# Tuning a minibinder against gamma-glutamylcyclotransferase

The target, gamma-glutamylcyclotransferase from Burkholderiales: MLFIYGTLLPGLALHGAMQGARCIGEATVPGRLFDLGPYPALVPGPARVAGLLYAVSEAQLVRLDALEEYDPTNPAGSLYLRQRLPAALAHGRGVCEAFVYVYNRAVDAATPIPHGDYRRHLRERGGA

The starting 94-residue minibinder: SEIRRRLREIIERASSIEEAIEELLEEFADPDSEDYEEFKELFERFKENSDDSSEESNQLFIELMILFVRMFREQGLSPEAREVQRALFRLYNQ

Predicted starting complex, target first:
Amino acid sequence: MLFIYGTLLPGLALHGAMQGARCIGEATVPGRLFDLGPYPALVPGPARVAGLLYAVSEAQLVRLDALEEYDPTNPAGSLYLRQRLPAALAHGRGVCEAFVYVYNRAVDAATPIPHGDYRRHLRERGGA
Amino acid sequence: SEIRRRLREIIERASSIEEAIEELLEEFADPDSEDYEEFKELFERFKENSDDSSEESNQLFIELMILFVRMFREQGLSPEAREVQRALFRLYNQ
Repeated sequence: MLFIYGTLLPGLALHGAMQGARCIGEATVPGRLFDLGPYPALVPGPARVAGLLYAVSEAQLVRLDALEEYDPTNPAGSLYLRQRLPAALAHGRGVCEAFVYVYNRAVDAATPIPHGDYRRHLRERGGA
Repeated sequence: SEIRRRLREIIERASSIEEAIEELLEEFADPDSEDYEEFKELFERFKENSDDSSEESNQLFIELMILFVRMFREQGLSPEAREVQRALFRLYNQ
């Protein structure tokens, strides 16, 4: 299971990389969301981040790791880390563990997205 | 940086995704890299499928973008490659 919240979402730049994966449904994970300009950052935090849960194969994860610049042999040098977080499914469908790409850089200068919904944020920003 | 500015210019001027990729390879790629030959082979197949948004076309583009970042990382251009990769995805999805 993979939770996506950023440019992998439907209608956004990297969504083609989700081809062949099966969408399970809407979900949220714990964290804080930031706008980095060309892409978002999810970092640890007490808020909720909205997104979609997908069923993915191991081969798809290897490709997504490459796209997100996650290197399991060099975590400290990676742009994103693939971590496990609890994903709460919409409509009372329970909680499952999901992989999430967590940003591995500082967000001090980044714009917060307090409501945690990247696609809503983009609509409000005027369509990037 | 001057490299980042030049990369953006190539993307902005290009009339197609294929033209953008060709110019980026010509100006910045190392033709002696193993990834370069694999990229060129995939790129030729991508161009043969460029007139529809098929599953095959999408798959080829994803593999091209994975190799793109890897080639540019080997040259120390990883931050630049990440920005350009996302711009190329945006062009492809148009």

The site combines helical target residues (L14, G16, A17, R63, A66, L67) with loop residues (T7, A13, Q19, P38, Y39, E69, Y70, D71, L79). Binder helices 4 and 5 face it. All structures and binding effects here are computed and would need experiments to confirm them.

Each variant is built from and compared with the parent, the best design so far. Swaps are always in the binder.

## Around target E69

Problem: Does R73→Q compromise predicted binding relative to the parent?

Solution: Yes, it does. R73, on helix 4, packs against target E69 and forms a salt bridge with it. Neutral glutamine cannot form that bridge, which may be why the variant has no reliable pose.

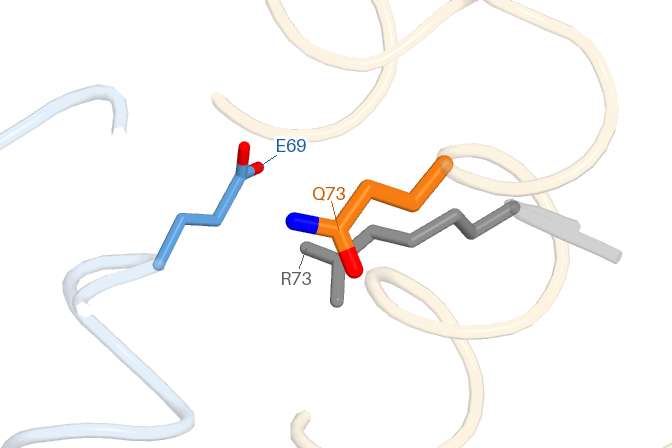
R73→Q beside target E69, with the old side chain gray, the new one orange and target residues blue. Throughout, dashed lines are the polar contacts of just the one model drawn; only those that persist from model to model count as bonds in the text.

Problem: Is the R82→E variant predicted to hold onto the target as well as before?

Solution: No, it holds on less well. From helix 5, R82 lies against target L79 and E69, pairing with the latter's charge. Glutamate probably turns attraction into repulsion, and the binder's placement becomes uncertain.

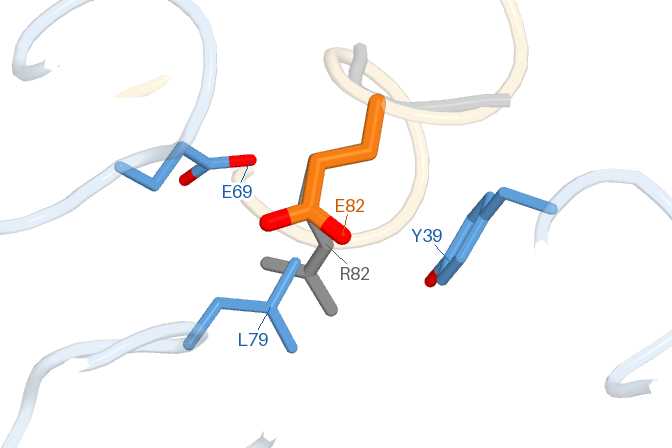
R82→E laid onto the parent's pose, with target Y39, E69 and L79.

## Near target A13, L14 and L67

Problem: I need a binder at least as good as the parent. Does F89→K clear that bar?

Solution: No, it is predicted to fall short. The helix 5 phenylalanine covers target A13, L14 and L67. Lysine yields no convincing complex, likely because it puts a charge on this nonpolar patch.

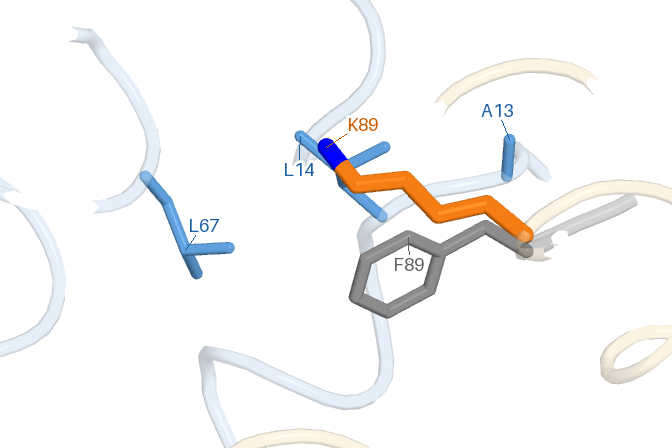
F89→K laid onto the parent's pose, with target A13, L14 and L67.

Problem: How does predicted binding shift, if at all, with N58→H, R73→H, F89→Y and R90→W?

Solution: It shifts downward. The swaps alter N58's hydrogen-bonding group at target Q19, R73's salt bridge, F89's nonpolar ring and R90, which grazes target A13 and P38. No dependable pose emerges. Losing R73 might suffice, but the effects cannot be separated.

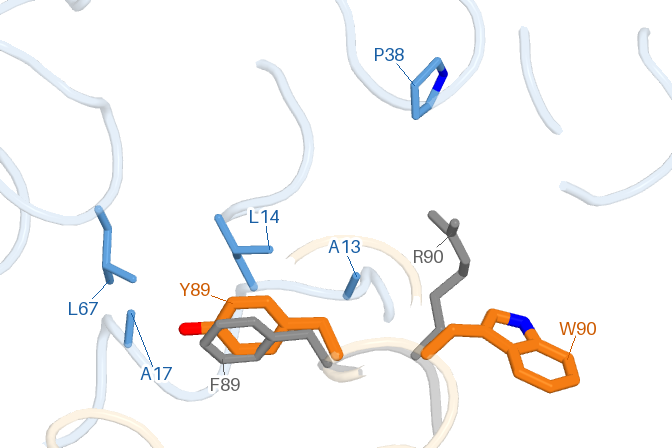
F89→Y and R90→W laid onto the parent's pose, near target A13, L14 and P38.

Problem: Does Q85→Y weaken modelled binding?

Solution: Yes, it weakens it. Q85, on helix 5, only brushes target L67, yet tyrosine leaves the docking unresolved. The ring may be too bulky, though so light a contact explains little.

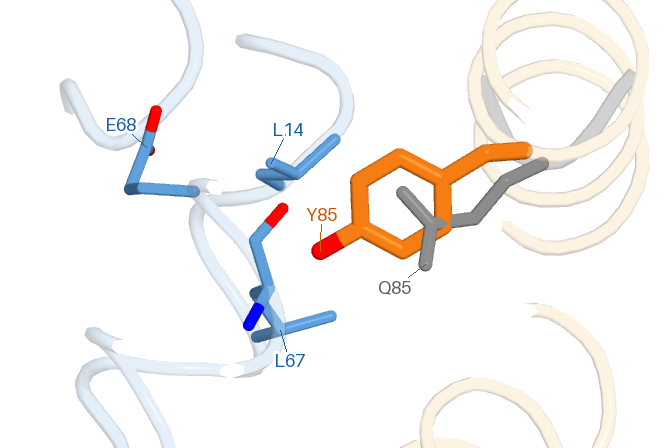
Q85→Y laid onto the parent's pose, with target L14, L67 and E68.

## Facing target A17 and Q19

Problem: Is the E55→Q variant expected to hold on as well as the parent?

Solution: Yes, about as well. On helix 4, E55 packs against target Q19, while glutamine makes only glancing contact. Neither the charge nor that packing seems essential. The parent stays.

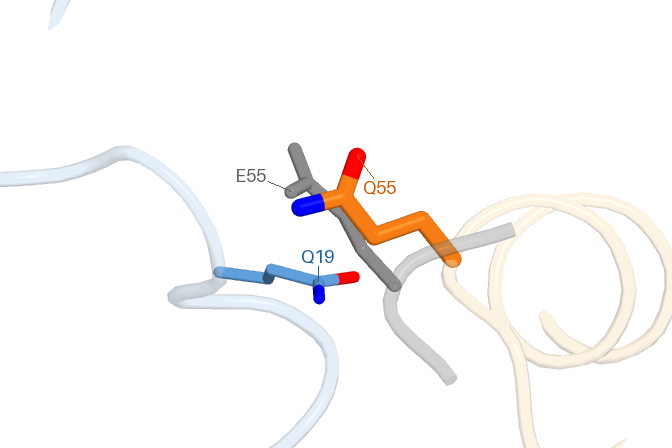
E55→Q beside target Q19.

Problem: Does I62→N at least match the parent?

Solution: No, its predicted binding falls short. I62 reaches from helix 4 to target A17 and L67. A polar amide probably suits these hydrocarbon side chains poorly, and the variant finds no settled position.

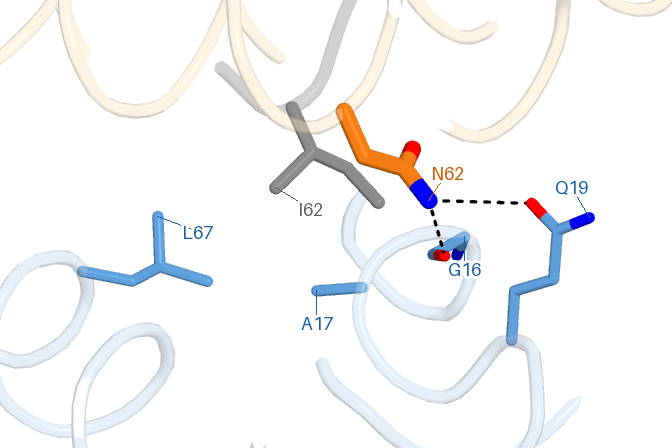
I62→N with target G16, A17, Q19 and L67.

## Across helices 4 and 5

Problem: Which way, if any, does computed binding move with V69→R, R82→H, Q85→V and N93→I?

Solution: It moves down. In the parent, V69 and R82 meet target E69, Q85 skims target L67, and N93 hydrogen-bonds to the backbone of target A13. The variant cannot be placed reliably. Histidine is mostly neutral and isoleucine's side chain cannot hydrogen-bond, but no single swap can be blamed.

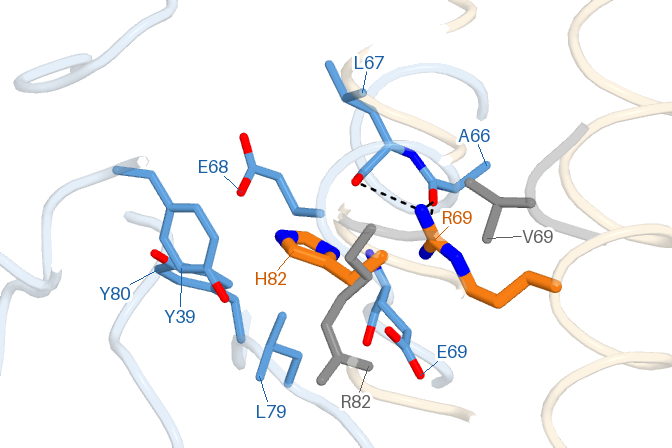
R82→H and V69→R near target L67, E69 and L79.

Problem: Do E55→H, N58→S, E63→Y and S78→N together compromise predicted binding?

Solution: Yes, they do. E55 and N58 rest on target Q19, while E63 and S78 lightly touch target R63 and E69, respectively. The new pose is uncertain. Serine may be too short for N58's hydrogen bond, though that swap is not tested alone.

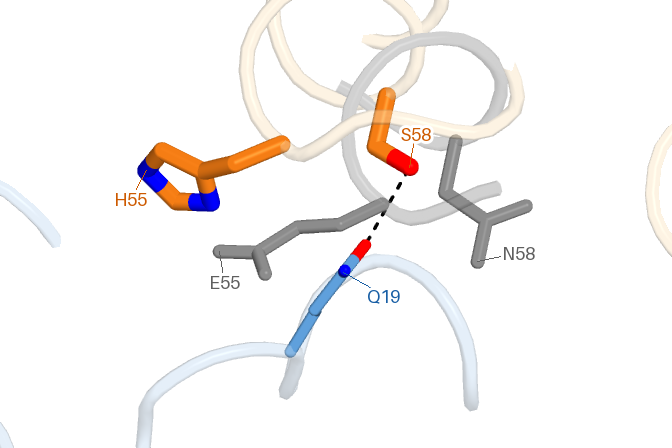
N58→S and E55→H beside target Q19.

Problem: Does the I66→N variant keep the parent's modelled grip?

Solution: No, it holds on less well. I66, on helix 4, sits against target A66 and L67. Asparagine gives no trustworthy pose, plausibly because burying its amide there costs hydrogen bonds to water.

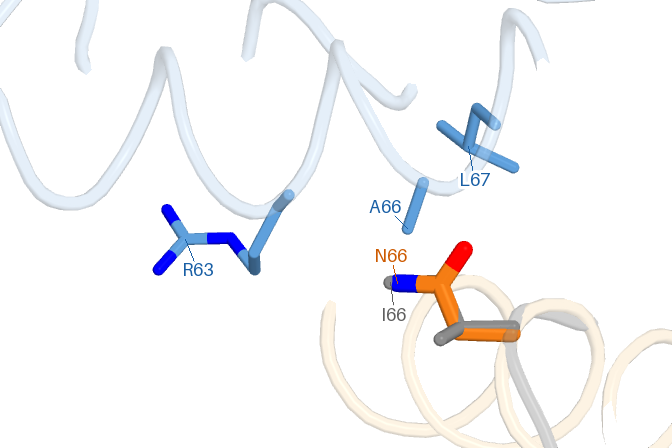
I66→N laid onto the parent's pose, with target R63, A66 and L67.

Problem: I need to keep the parent's predicted affinity. Does Q85→G manage that?

Solution: No, it falls short, with no well-defined complex. The faint contact with target L67 hardly accounts for this. Glycine removes the side chain and may also loosen helix 5.

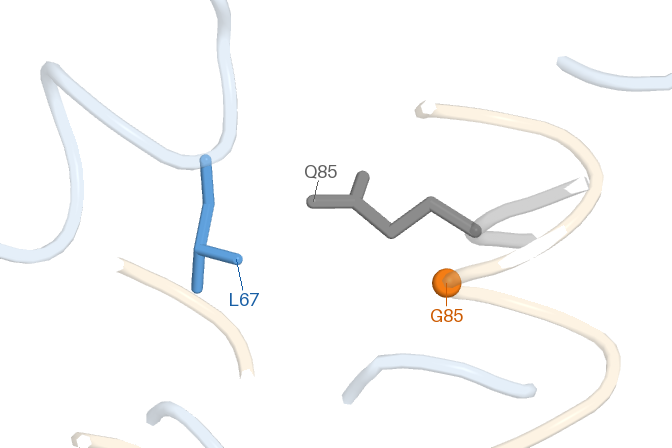
Q85→G beside target L67.

Problem: Could you tell me how predicted binding shifts, if at all, with R86→F?

Solution: It shifts upward. On helix 5, arginine lies against target L14 and Y39 without a salt bridge. Phenylalanine keeps both contacts and adds target T7, suggesting that an uncharged ring fits this largely nonpolar surface better. This variant becomes the parent.

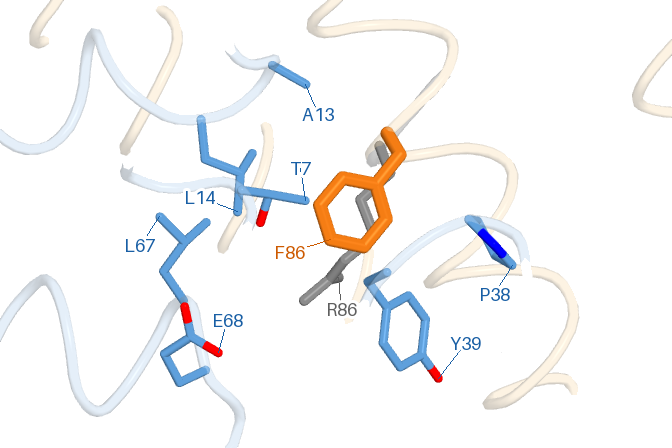
R86→F with target T7, L14 and Y39.

## Along target R63 to E69

Problem: Does I66→V compromise computed binding?

Solution: No, it improves it. Valine keeps target A66 and L67 and adds target R63. Hydrogen bonds appear from the E55 backbone to target Q19, and from N58 and Q85 to the backbones of target G16 and L67, respectively, although F89 loses target L67. A smaller, still nonpolar side chain may let the helices settle closer. The swap is kept.

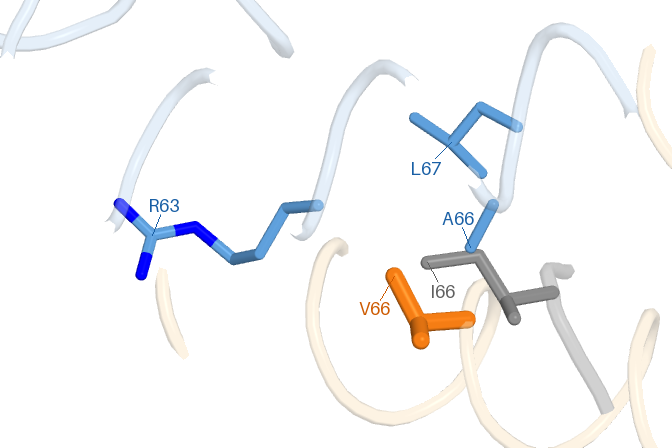
I66→V with target R63, A66 and L67.

Problem: Is the S78→K variant predicted to hold on as well as before?

Solution: No, it holds on far less well. This helix 5 serine only grazes target E69, whereas lysine brings a positive charge close to target R105. Repulsion may unsettle the interface, since V69 also loses target E69 and F86 loses target A13.

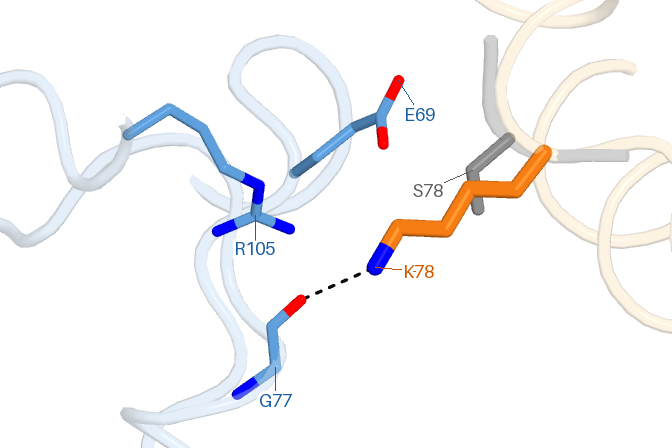
S78→K with target E69, G77 and R105.

Problem: Does Q85→K meet the standard set by the parent?

Solution: Yes, and it is predicted to surpass it. Lysine retains the hydrogen bond to the target L67 backbone, though not glutamine's packing there. R82, which in this parent bonds to that backbone and target E68, returns to a salt bridge with target E69. That rearrangement, or added positive charge near these acids, may explain the gain. K85 is carried forward.

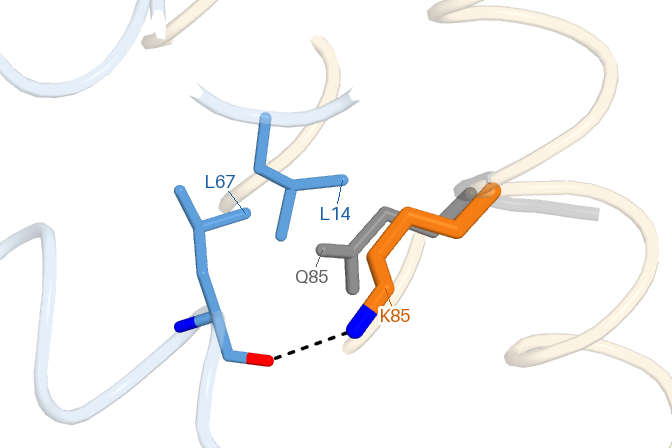
Q85→K with target L14 and L67.

Problem: How does predicted binding respond to E55→P, Q59→D, E63→T and R70→L, all on helix 4?

Solution: It rises. P55 drops the packing on target Q19 but keeps the backbone hydrogen bond. D59 trades a slight touch on that residue for a salt bridge with target R63, which T63, like E63, only skims. L70 packs against target A66, where arginine had no lasting target contact. The new charge pair and packing plausibly help, but neither is isolated. All four swaps enter the parent.

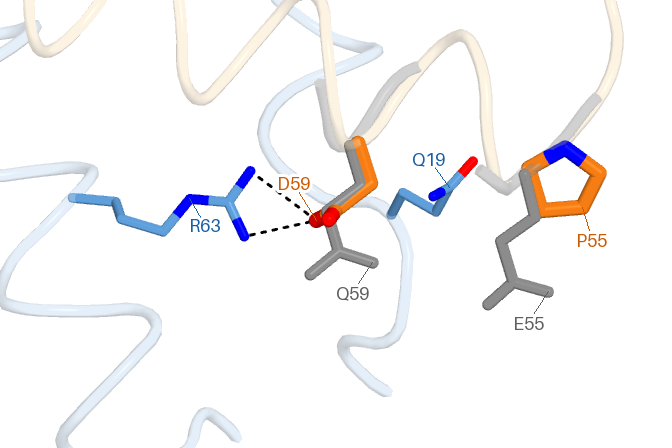
E55→P and Q59→D with target Q19 and R63.

## Beside target L14 and A17

Problem: Does F86→M come at a cost to predicted binding?

Solution: Yes, it does. Methionine keeps target L14 but loses target T7 and Y39, and a new salt bridge from K85 to target E69 does not compensate. The ring's breadth seems to matter beyond being nonpolar.

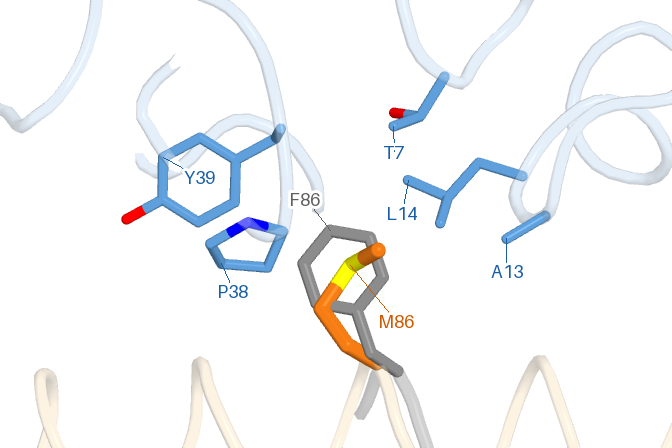
F86→M with target T7, L14 and Y39.

Problem: Is the I62→V variant expected to hold on as well as before?

Solution: Yes, about as well. Valine gives up target G16 but still packs against target A17 and R63. Given the asparagine result, nonpolar character appears more important here than exact size. The parent keeps I62.

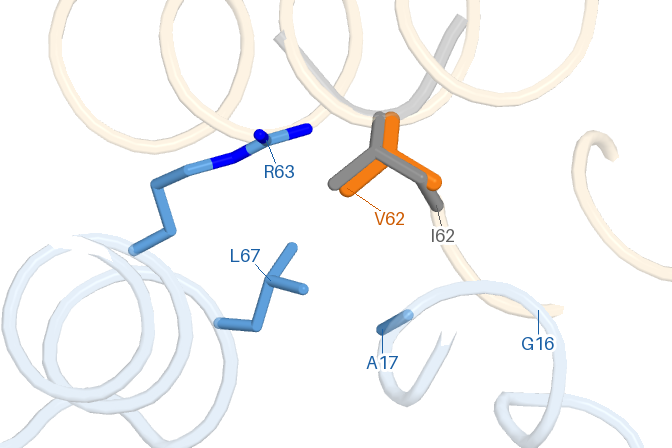
I62→V with target G16, A17, R63 and L67.

## What this target wants

The best design carries E55→P, Q59→D, E63→T, I66→V, R70→L, Q85→K and R86→F. It is confidently posed and predicted to bind far better than the starting design.

Its sequence: SEIRRRLREIIERASSIEEAIEELLEEFADPDSEDYEEFKELFERFKENSDDSSPESNDLFITLMVLFVLMFREQGLSPEAREVKFALFRLYNQ

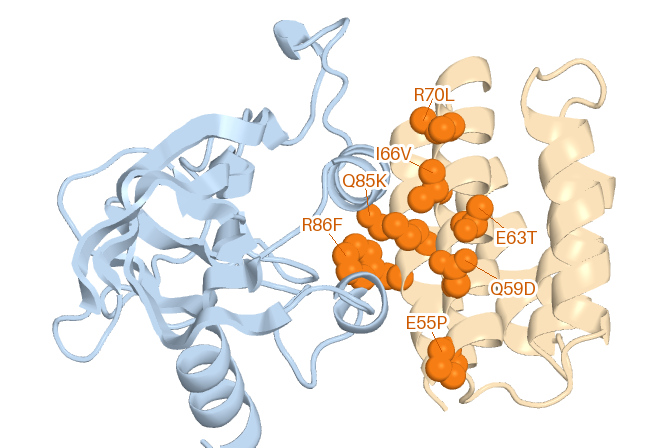
The final complex, with the target pale blue, the binder pale orange and changed side chains as orange spheres.

The predictions favor a nonpolar core: binder F86 over target T7, L14 and Y39, F89 over target A13, L14 and L67, isoleucine or valine at binder position 62, and valine at 66.

Around that core, they favor positive binder residues. R82 pairs with target E69, R73 now pairs with target D71, and K85 reaches the target L67 backbone. Binder N58 hydrogen-bonds to target G16 and Q19, and N93 to target A13, though neither is tested alone. Binder D59 and L70 are supported only as part of a group, and position 55 appears tolerant.

The predictions disfavor these binder choices: asparagine at 62 or 66, lysine at 89, methionine replacing F86, losing the positive charge at 73, reversing it at 82, tyrosine or glycine at 85, and especially lysine at 78, beside target R105.